User: The target is an iron-sulfur cluster biosynthesis family protein from Bacillaceae, possibly a single domain: MEFIITESAEEQLKKLNIVPLCLRIDIQPVGTCSAVVDIDLTLDERQHDDVIFEKNGLTILANSFARDYLGSKVKLDHVAAFRLTTPNETLAYGLSVKRK

The starting minibinder is: SREERRREVFEILREYIRIIEDYLRENPGIRDPELRDLVEQQKRFLRRAQELVESEDLDEEQLERLERIGRRNMNAFRLLVARQ

Predicted starting complex, target first:
């Protein structure tokens, strides 16, 4: 899996003043199929098997379901709010970082 | 209550549909490809969300999640298009 974070998203994450920052991409289906999912960016504790990206004090986590949903290439960007995109579509937008 | 949350979900979905439809009426031909793709994805989200609420007996937690997604997407859409 390839994970890309833009400069704008990095700048916004730095404003949280959390070092090291460990951020989970939480994906939960709504209902019995995954046609509608709830996607959140949540502060979490580092778990080795869930790490998909690690750079400069930032760790991104995603469990196996989330990795399957995200696919092979994912970008975290910030335009007015955080968004997650793939080359083919926007998976979620209007996201903010949630504390547990 | 479950009935109250279900009603709130329908209200949010209808409001968001109106916001998107009003935007498209006032802005025929979206020039920004990222905004165009987002509008199409939100129309798919709204159709799928309405079908989900109509076809499944969702519990309160599931309805609460859908409500939050709908409100978040709607508010973010308003902020995004206000910048245009």
């Amino acid at each position: 899996m390839e994970f890309i974070i833009t400069e704008s998203a990095e700048e916004q994450l730095k404003k949280l003043n959390i070092v090291p920052l460990c951020l989970r991409i939480d994906i939960q289906p709504v209902g019995t199929c995954s046609a509608v999912v709830d996607i959140d960016l949540t502060l979490d504790e580092r778990q080795h098997d869930d790490v998909i990206f690690e750079k400069n004090g930032l760790t991104i986590l995603a469990n196996s379901f989330a990795r399957d949903y995200l696919g092979s290439k994912v970008k975290l960007d910030h335009v007015a709010a955080f968004r997650l995109t793939t080359p083919n579509e926007t998976l979620a937008y209007g996201l903010s970082v949630k504390r547990k | 209550s479950r009935e109250e949350r279900r009603r709130e979900v329908f209200e949010i979905l209808r409001e968001y549909i109106r916001i998107i439809e009003d935007y498209l009426r006032e802005n025929p031909g979206i020039r920004d490809p990222e905004l165009r793709d987002l509008v199409e994805q939100q129309k798919r989200f709204l159709r799928r969300a309405q079908e989900l609420v109509e076809s499944e007996d969702l519990d309160e937690e599931q309805l609460e999640r859908l409500e939050r997604i709908g409100r978040r997407n709607m508010n973010a859409f308003r902020l995004l298009v206000a910048r245009q």

Where do they meet?

Model: Mainly the binder's second and third helices lie against the target's strands, around Asp38, Glu89, Thr90 and Tyr93, and its loop residues Val30 to Val36. All structures and changes in binding here are computed, not measured.

User: What happens with the binder substitutions arginine 48 to leucine and glutamate 56 to serine?

Model: Predicted affinity falls. Position 48, in helix 2, shifts from the target's Ala35 to Val36. In the binder's loop, Glu56 hydrogen-bonds to the target's Thr32 and touches Gly31, whereas serine makes no lasting contact, probably being too short.

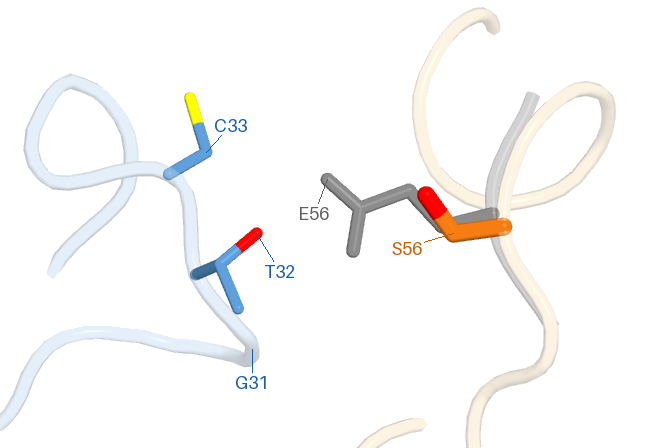
Glutamate 56 to serine near the target's Gly31 and Thr32, with the old side chain gray, the new one orange and target residues blue. The close-ups each come from a single predicted structure, whose polar contacts are dashed; the description keeps to bonds found in a majority of the models.

User: Glutamine 41 to arginine, with leucine 52 to isoleucine?

Model: This variant ranks worse. In helix 2, Arg41 adds a salt bridge to the target's Glu89 and hydrogen bonds to its backbone, while Ile52 keeps the target's Val36 but loses Val30. Extra polar contacts don't guarantee improvement.

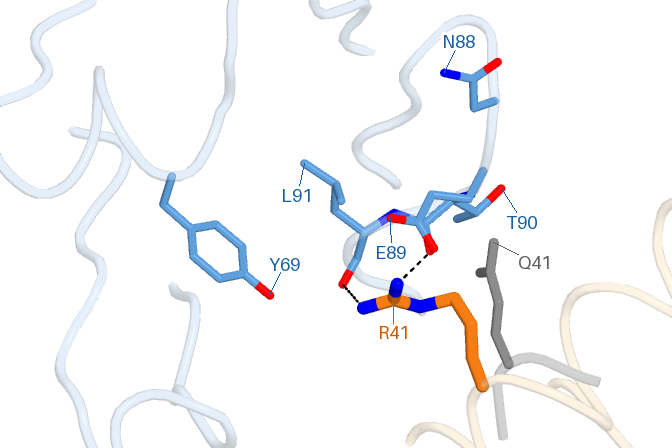
Glutamine 41 to arginine beside the target's Glu89, Thr90 and Leu91.

User: And glutamine 41 to valine alone?

Model: Predicted affinity rises, making this the baseline. Both side chains rest on the target's Thr90, but valine may cover it without burying a polar amide. The binder's Asp37 also gains bonds to the target's Arg83 and Thr90.

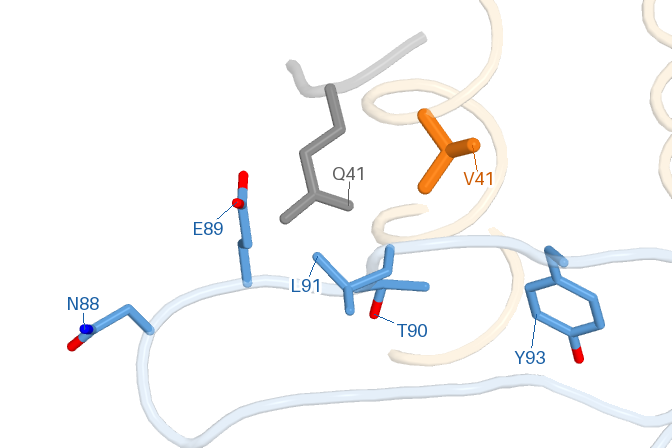
Glutamine 41 to valine by the target's Thr90 and Tyr93.

User: Phenylalanine 45 to arginine, plus arginine 65 to lysine?

Model: Predicted affinity drops sharply, and the binder cannot be placed reliably. In the baseline, Phe45 covers the target's Val36, while Arg65, in helix 3, pairs with the target's Asp38. Putting charge on a hydrophobic contact is a plausible cause, though neither substitution is isolated.

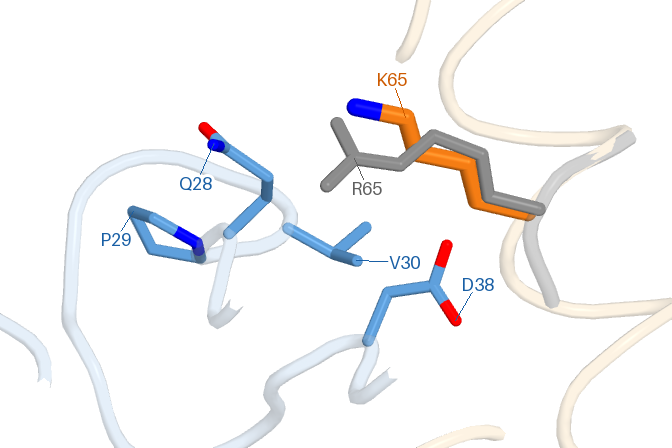
Arginine 65 to lysine near the target's Val30 and Asp38.

User: What about leucine 38 to valine?

Model: It is a poorer predicted binder. Either residue meets the target's Tyr93 from helix 2, but the binder's Asp37 loses its salt bridge and Arg44 a hydrogen bond. The smaller side chain may reseat the helix in this background.

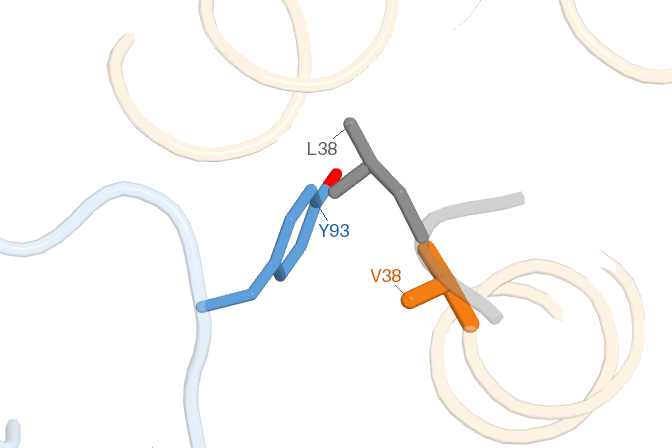
Leucine 38 to valine against the target's Tyr93.

User: Tyrosine 23 to phenylalanine and arginine 72 to asparagine?

Model: Predicted affinity increases, and both enter the baseline. Position 23, in helix 1, stays off the interface. Asn72 only grazes the target's Tyr93 and Gly94, giving up arginine's salt bridge to the target's Asp40. The binder's Arg48 gains one to the target's Glu89, but the contacts don't clearly explain the improvement.

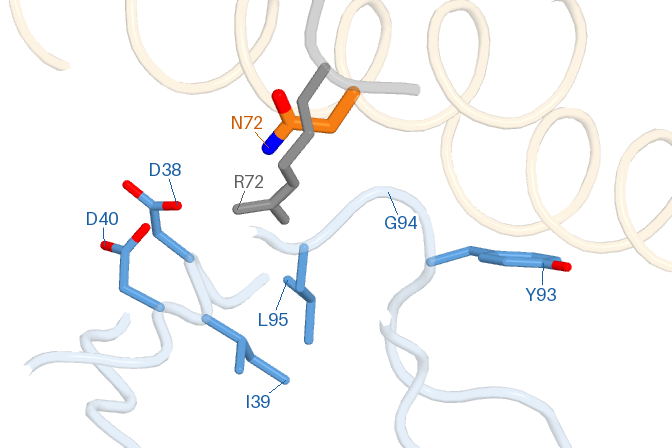
Arginine 72 to asparagine near the target's Asp40, Tyr93 and Gly94.

User: Valine 41 to serine, arginine 44 to histidine and asparagine 73 to phenylalanine?

Model: Together they rank worse. Phe73 leans more fully on the target's Tyr93, but Ser41 hardly reaches Thr90. His44 loses arginine's bonds to the target's Glu89 and Thr90 backbone. The helix 2 losses probably outweigh the aromatic contact.

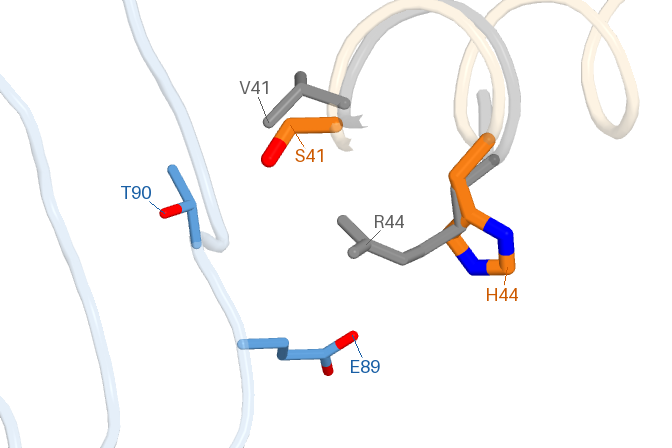
Arginine 44 to histidine and valine 41 to serine by the target's Glu89 and Thr90.

User: Arginine 44 to valine, with isoleucine 69 to leucine?

Model: Predicted affinity decreases steeply. Leu69, in helix 3, lies against the target's Asp38 as isoleucine does. Val44, short and uncharged, cannot pair with the target's Glu89, making it the likelier cause.

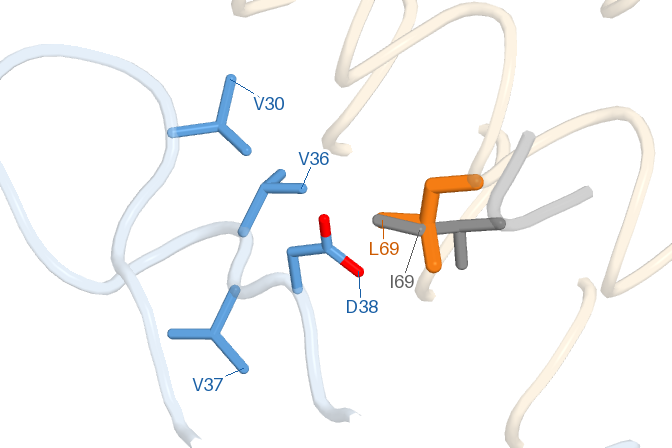
Isoleucine 69 to leucine near the target's Val36 and Asp38.

User: How does leucine 38 to serine fare?

Model: It ranks far worse. Serine still touches the target's Tyr93, but a small polar group presumably covers the ring poorly. The binder's Leu79 also loses the target's Ala80.

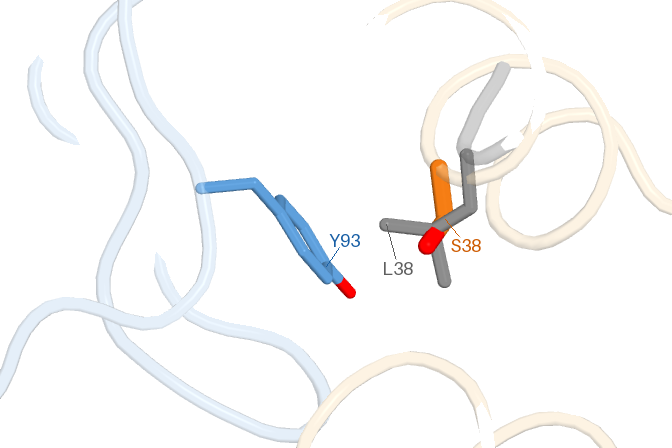
Leucine 38 to serine against the target's Tyr93.

User: Arginine 44 to leucine, phenylalanine 45 to arginine and glutamate 56 to alanine?

Model: Predicted affinity falls a long way, leaving no dependable binding arrangement. The replaced residues hold the target's Glu89, Val36 and Thr32, respectively. Each loses the chemistry suited to its partner, so the cost can't be apportioned.

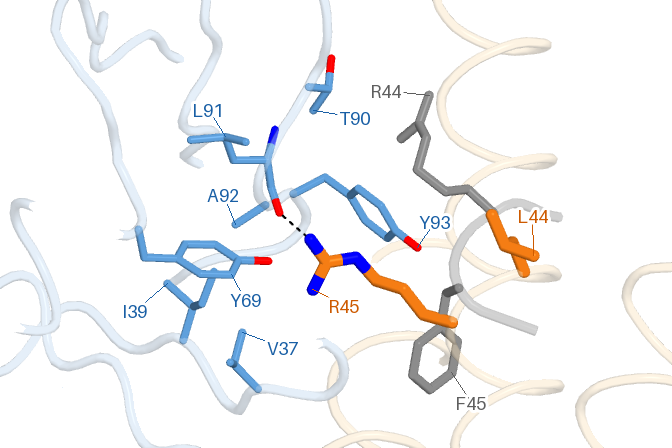
Phenylalanine 45 to arginine and arginine 44 to leucine near the target's Val37, Thr90 and Leu91.

User: Glutamate 56 to tyrosine, arginine 65 to serine and arginine 68 to tyrosine?

Model: This is a much poorer predicted binder, and its position on the target is uncertain. Both helix 3 arginines pair with the target's Asp38 in the baseline. Removing those charges along with the carboxylate at the target's Thr32 probably strips too much polar anchoring.

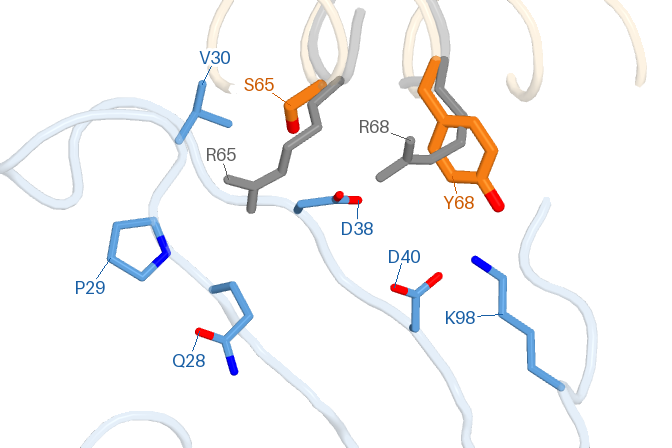
Arginine 65 to serine and arginine 68 to tyrosine, laid onto the baseline's pose near the target's Val30, Asp38 and Lys98.

User: Glutamate 40 to arginine and arginine 68 to lysine?

Model: The variant ranks better and becomes the baseline. Position 40 makes no stable target contact either way. Lys68 pairs with both Asp38 and Asp40 on the target, where arginine reaches only Asp38, though it remains near the target's like-charged Lys98. That pairing may help, as may the binder's more positive overall charge.

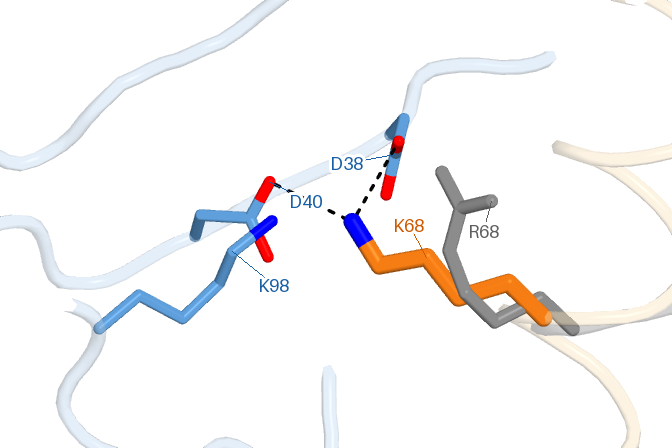
Arginine 68 to lysine among the target's Asp38, Asp40 and Lys98.

User: Leucine 38 to valine, this time with arginine 44 to leucine?

Model: Predicted affinity decreases greatly. Val38 stays on the target's Tyr93, but Leu44 forfeits the bonds to Glu89 and Thr90. Valine alone costs less on an earlier baseline, suggesting that losing Arg44 adds to the damage.

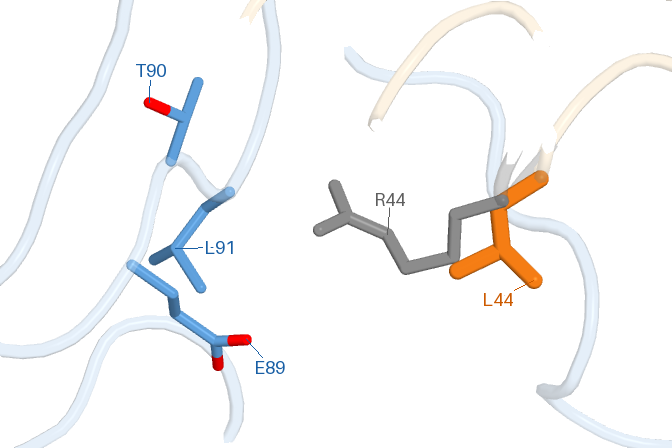
Arginine 44 to leucine near the target's Glu89 and Thr90.

User: Leucine 79 to glycine?

Model: That ranks much worse. Late in helix 3, Leu79 sits against the target's Ala80, and glycine loses that contact. Several helix 2 contacts also rearrange, so the cost may partly reflect a shift of this baseline's interface.

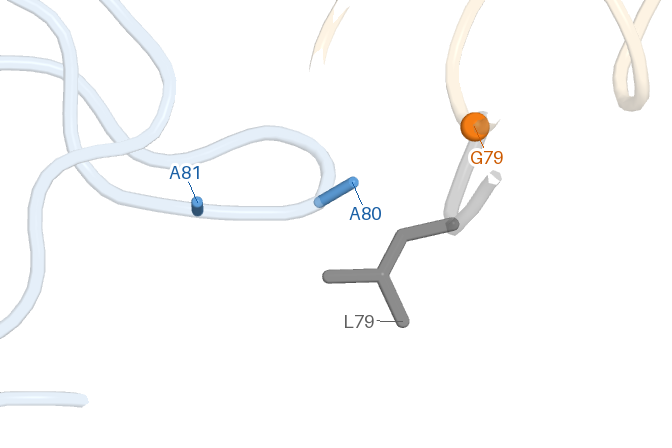
Leucine 79 to glycine beside the target's Ala80 and Ala81.

User: Leucine 66 to glutamate, with alanine 76 to tryptophan?

Model: Predicted affinity plunges, and no trustworthy complex emerges. In the baseline, these helix 3 residues touch the target's Val30 and Tyr93, respectively. Glutamate brings charge to a nonpolar contact and tryptophan may crowd the tyrosine; either could be responsible.

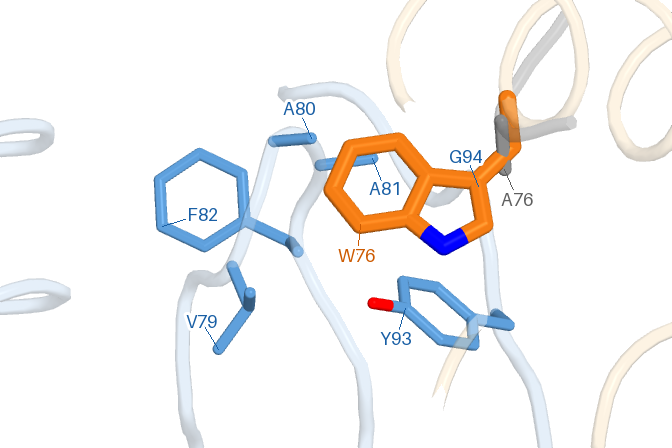
Alanine 76 to tryptophan, laid onto the baseline's pose near the target's Ala80 and Tyr93.

User: Glutamate 56 to isoleucine and lysine 68 to threonine?

Model: The result is a far poorer predicted binder, with its placement unresolved. Isoleucine's side chain cannot hydrogen-bond to the target's Thr32, and threonine cannot form salt bridges to Asp38 and Asp40. Both losses may matter.

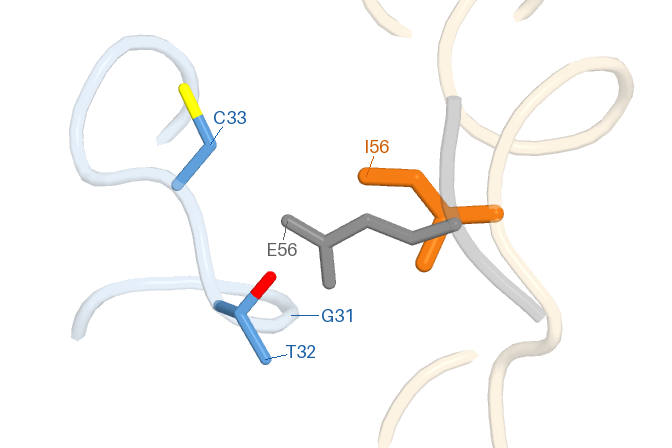
Glutamate 56 to isoleucine by the target's Gly31 and Thr32.

User: Glutamate 34 to aspartate, leucine 38 to valine and leucine 66 to isoleucine?

Model: Predicted affinity rises, and all three join the baseline. Each keeps its target partners: Asp34 with Val79 and Arg83, Val38 with Tyr93, and Ile66 with Val30. The binder's Asp37 now also nestles against the target's Thr90 and Tyr93. Shorter side chains may let helix 2 settle closer, but since Val38 alone hurts an earlier baseline, its effect seems to depend on context.

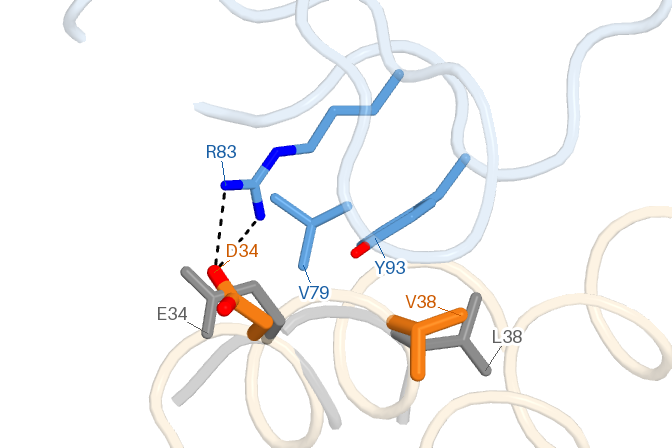
Glutamate 34 to aspartate and leucine 38 to valine near the target's Val79, Arg83 and Tyr93.

User: Valine 39 to leucine, with leucine 79 to glycine?

Model: Predicted affinity is essentially unchanged, and the baseline stays. Position 39, in helix 2, holds no target residue before or after, and Gly79 only brushes the target's Ala80. The contacts don't show why glycine is tolerated here; Leu39 or the newer baseline may compensate.

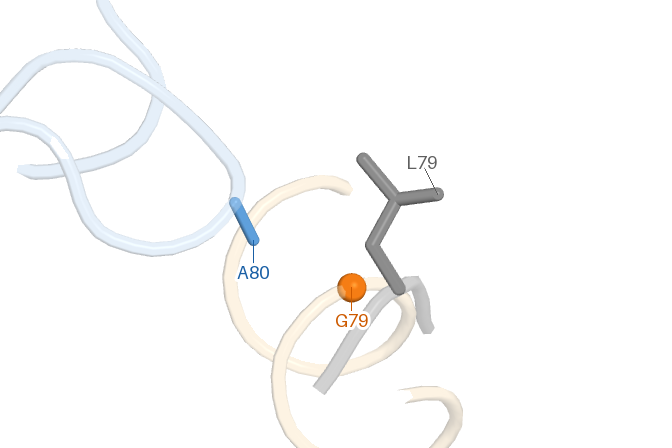
Leucine 79 to glycine beside the target's Ala80.

User: Which design comes out best overall?

Model: The baseline that introduces Asp34, Val38 and Ile66, while carrying Phe23, Arg40, Val41, Lys68 and Asn72. Its predicted affinity is far higher than the starting design's, and its interface is modelled with confidence.

Its sequence is: SREERRREVFEILREYIRIIEDFLRENPGIRDPDLRDVVRVQKRFLRRAQELVESEDLDEEQLERIEKIGRNNMNAFRLLVARQ

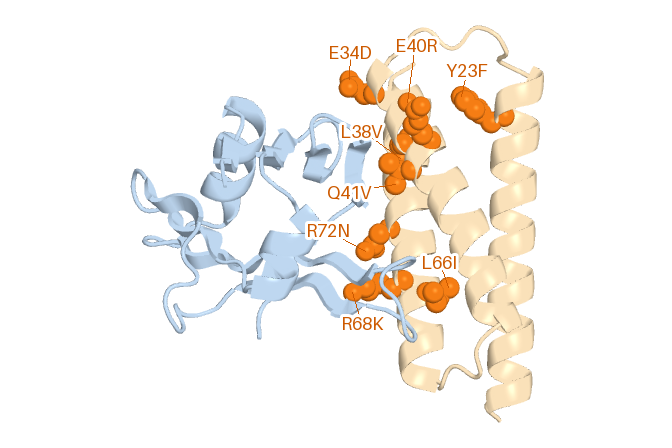
The final complex, with the target pale blue, the binder pale orange and side chains that differ from the start as orange spheres.

User: So what does this target want from a binder?

Model: The predictions favor nonpolar contacts flanked by matched polar groups. On the binder, that means valine at 41 and leucine or valine at 38, depending on context, over the target's Thr90 and Tyr93. The best design also keeps Phe45, Leu52 and Ile66 on the target's Val30 and Val36, and a small Ala76 against Tyr93.

Around these, they favor the binder's Arg44 at the target's Glu89, Glu56 at Thr32, Arg65 and Lys68 at the Asp38 and Asp40 patch, and acidic residues 34 and 37 at Arg83. Every variant replacing Arg44 or Glu56 ranks worse, although always alongside other substitutions.

They disfavor serine at binder position 38 and, on evidence from combined substitutions, charge at 45 or 66, bulk at 76, and uncharged residues at 68. Glycine at 79 is risky, being costly in one background and tolerated in another.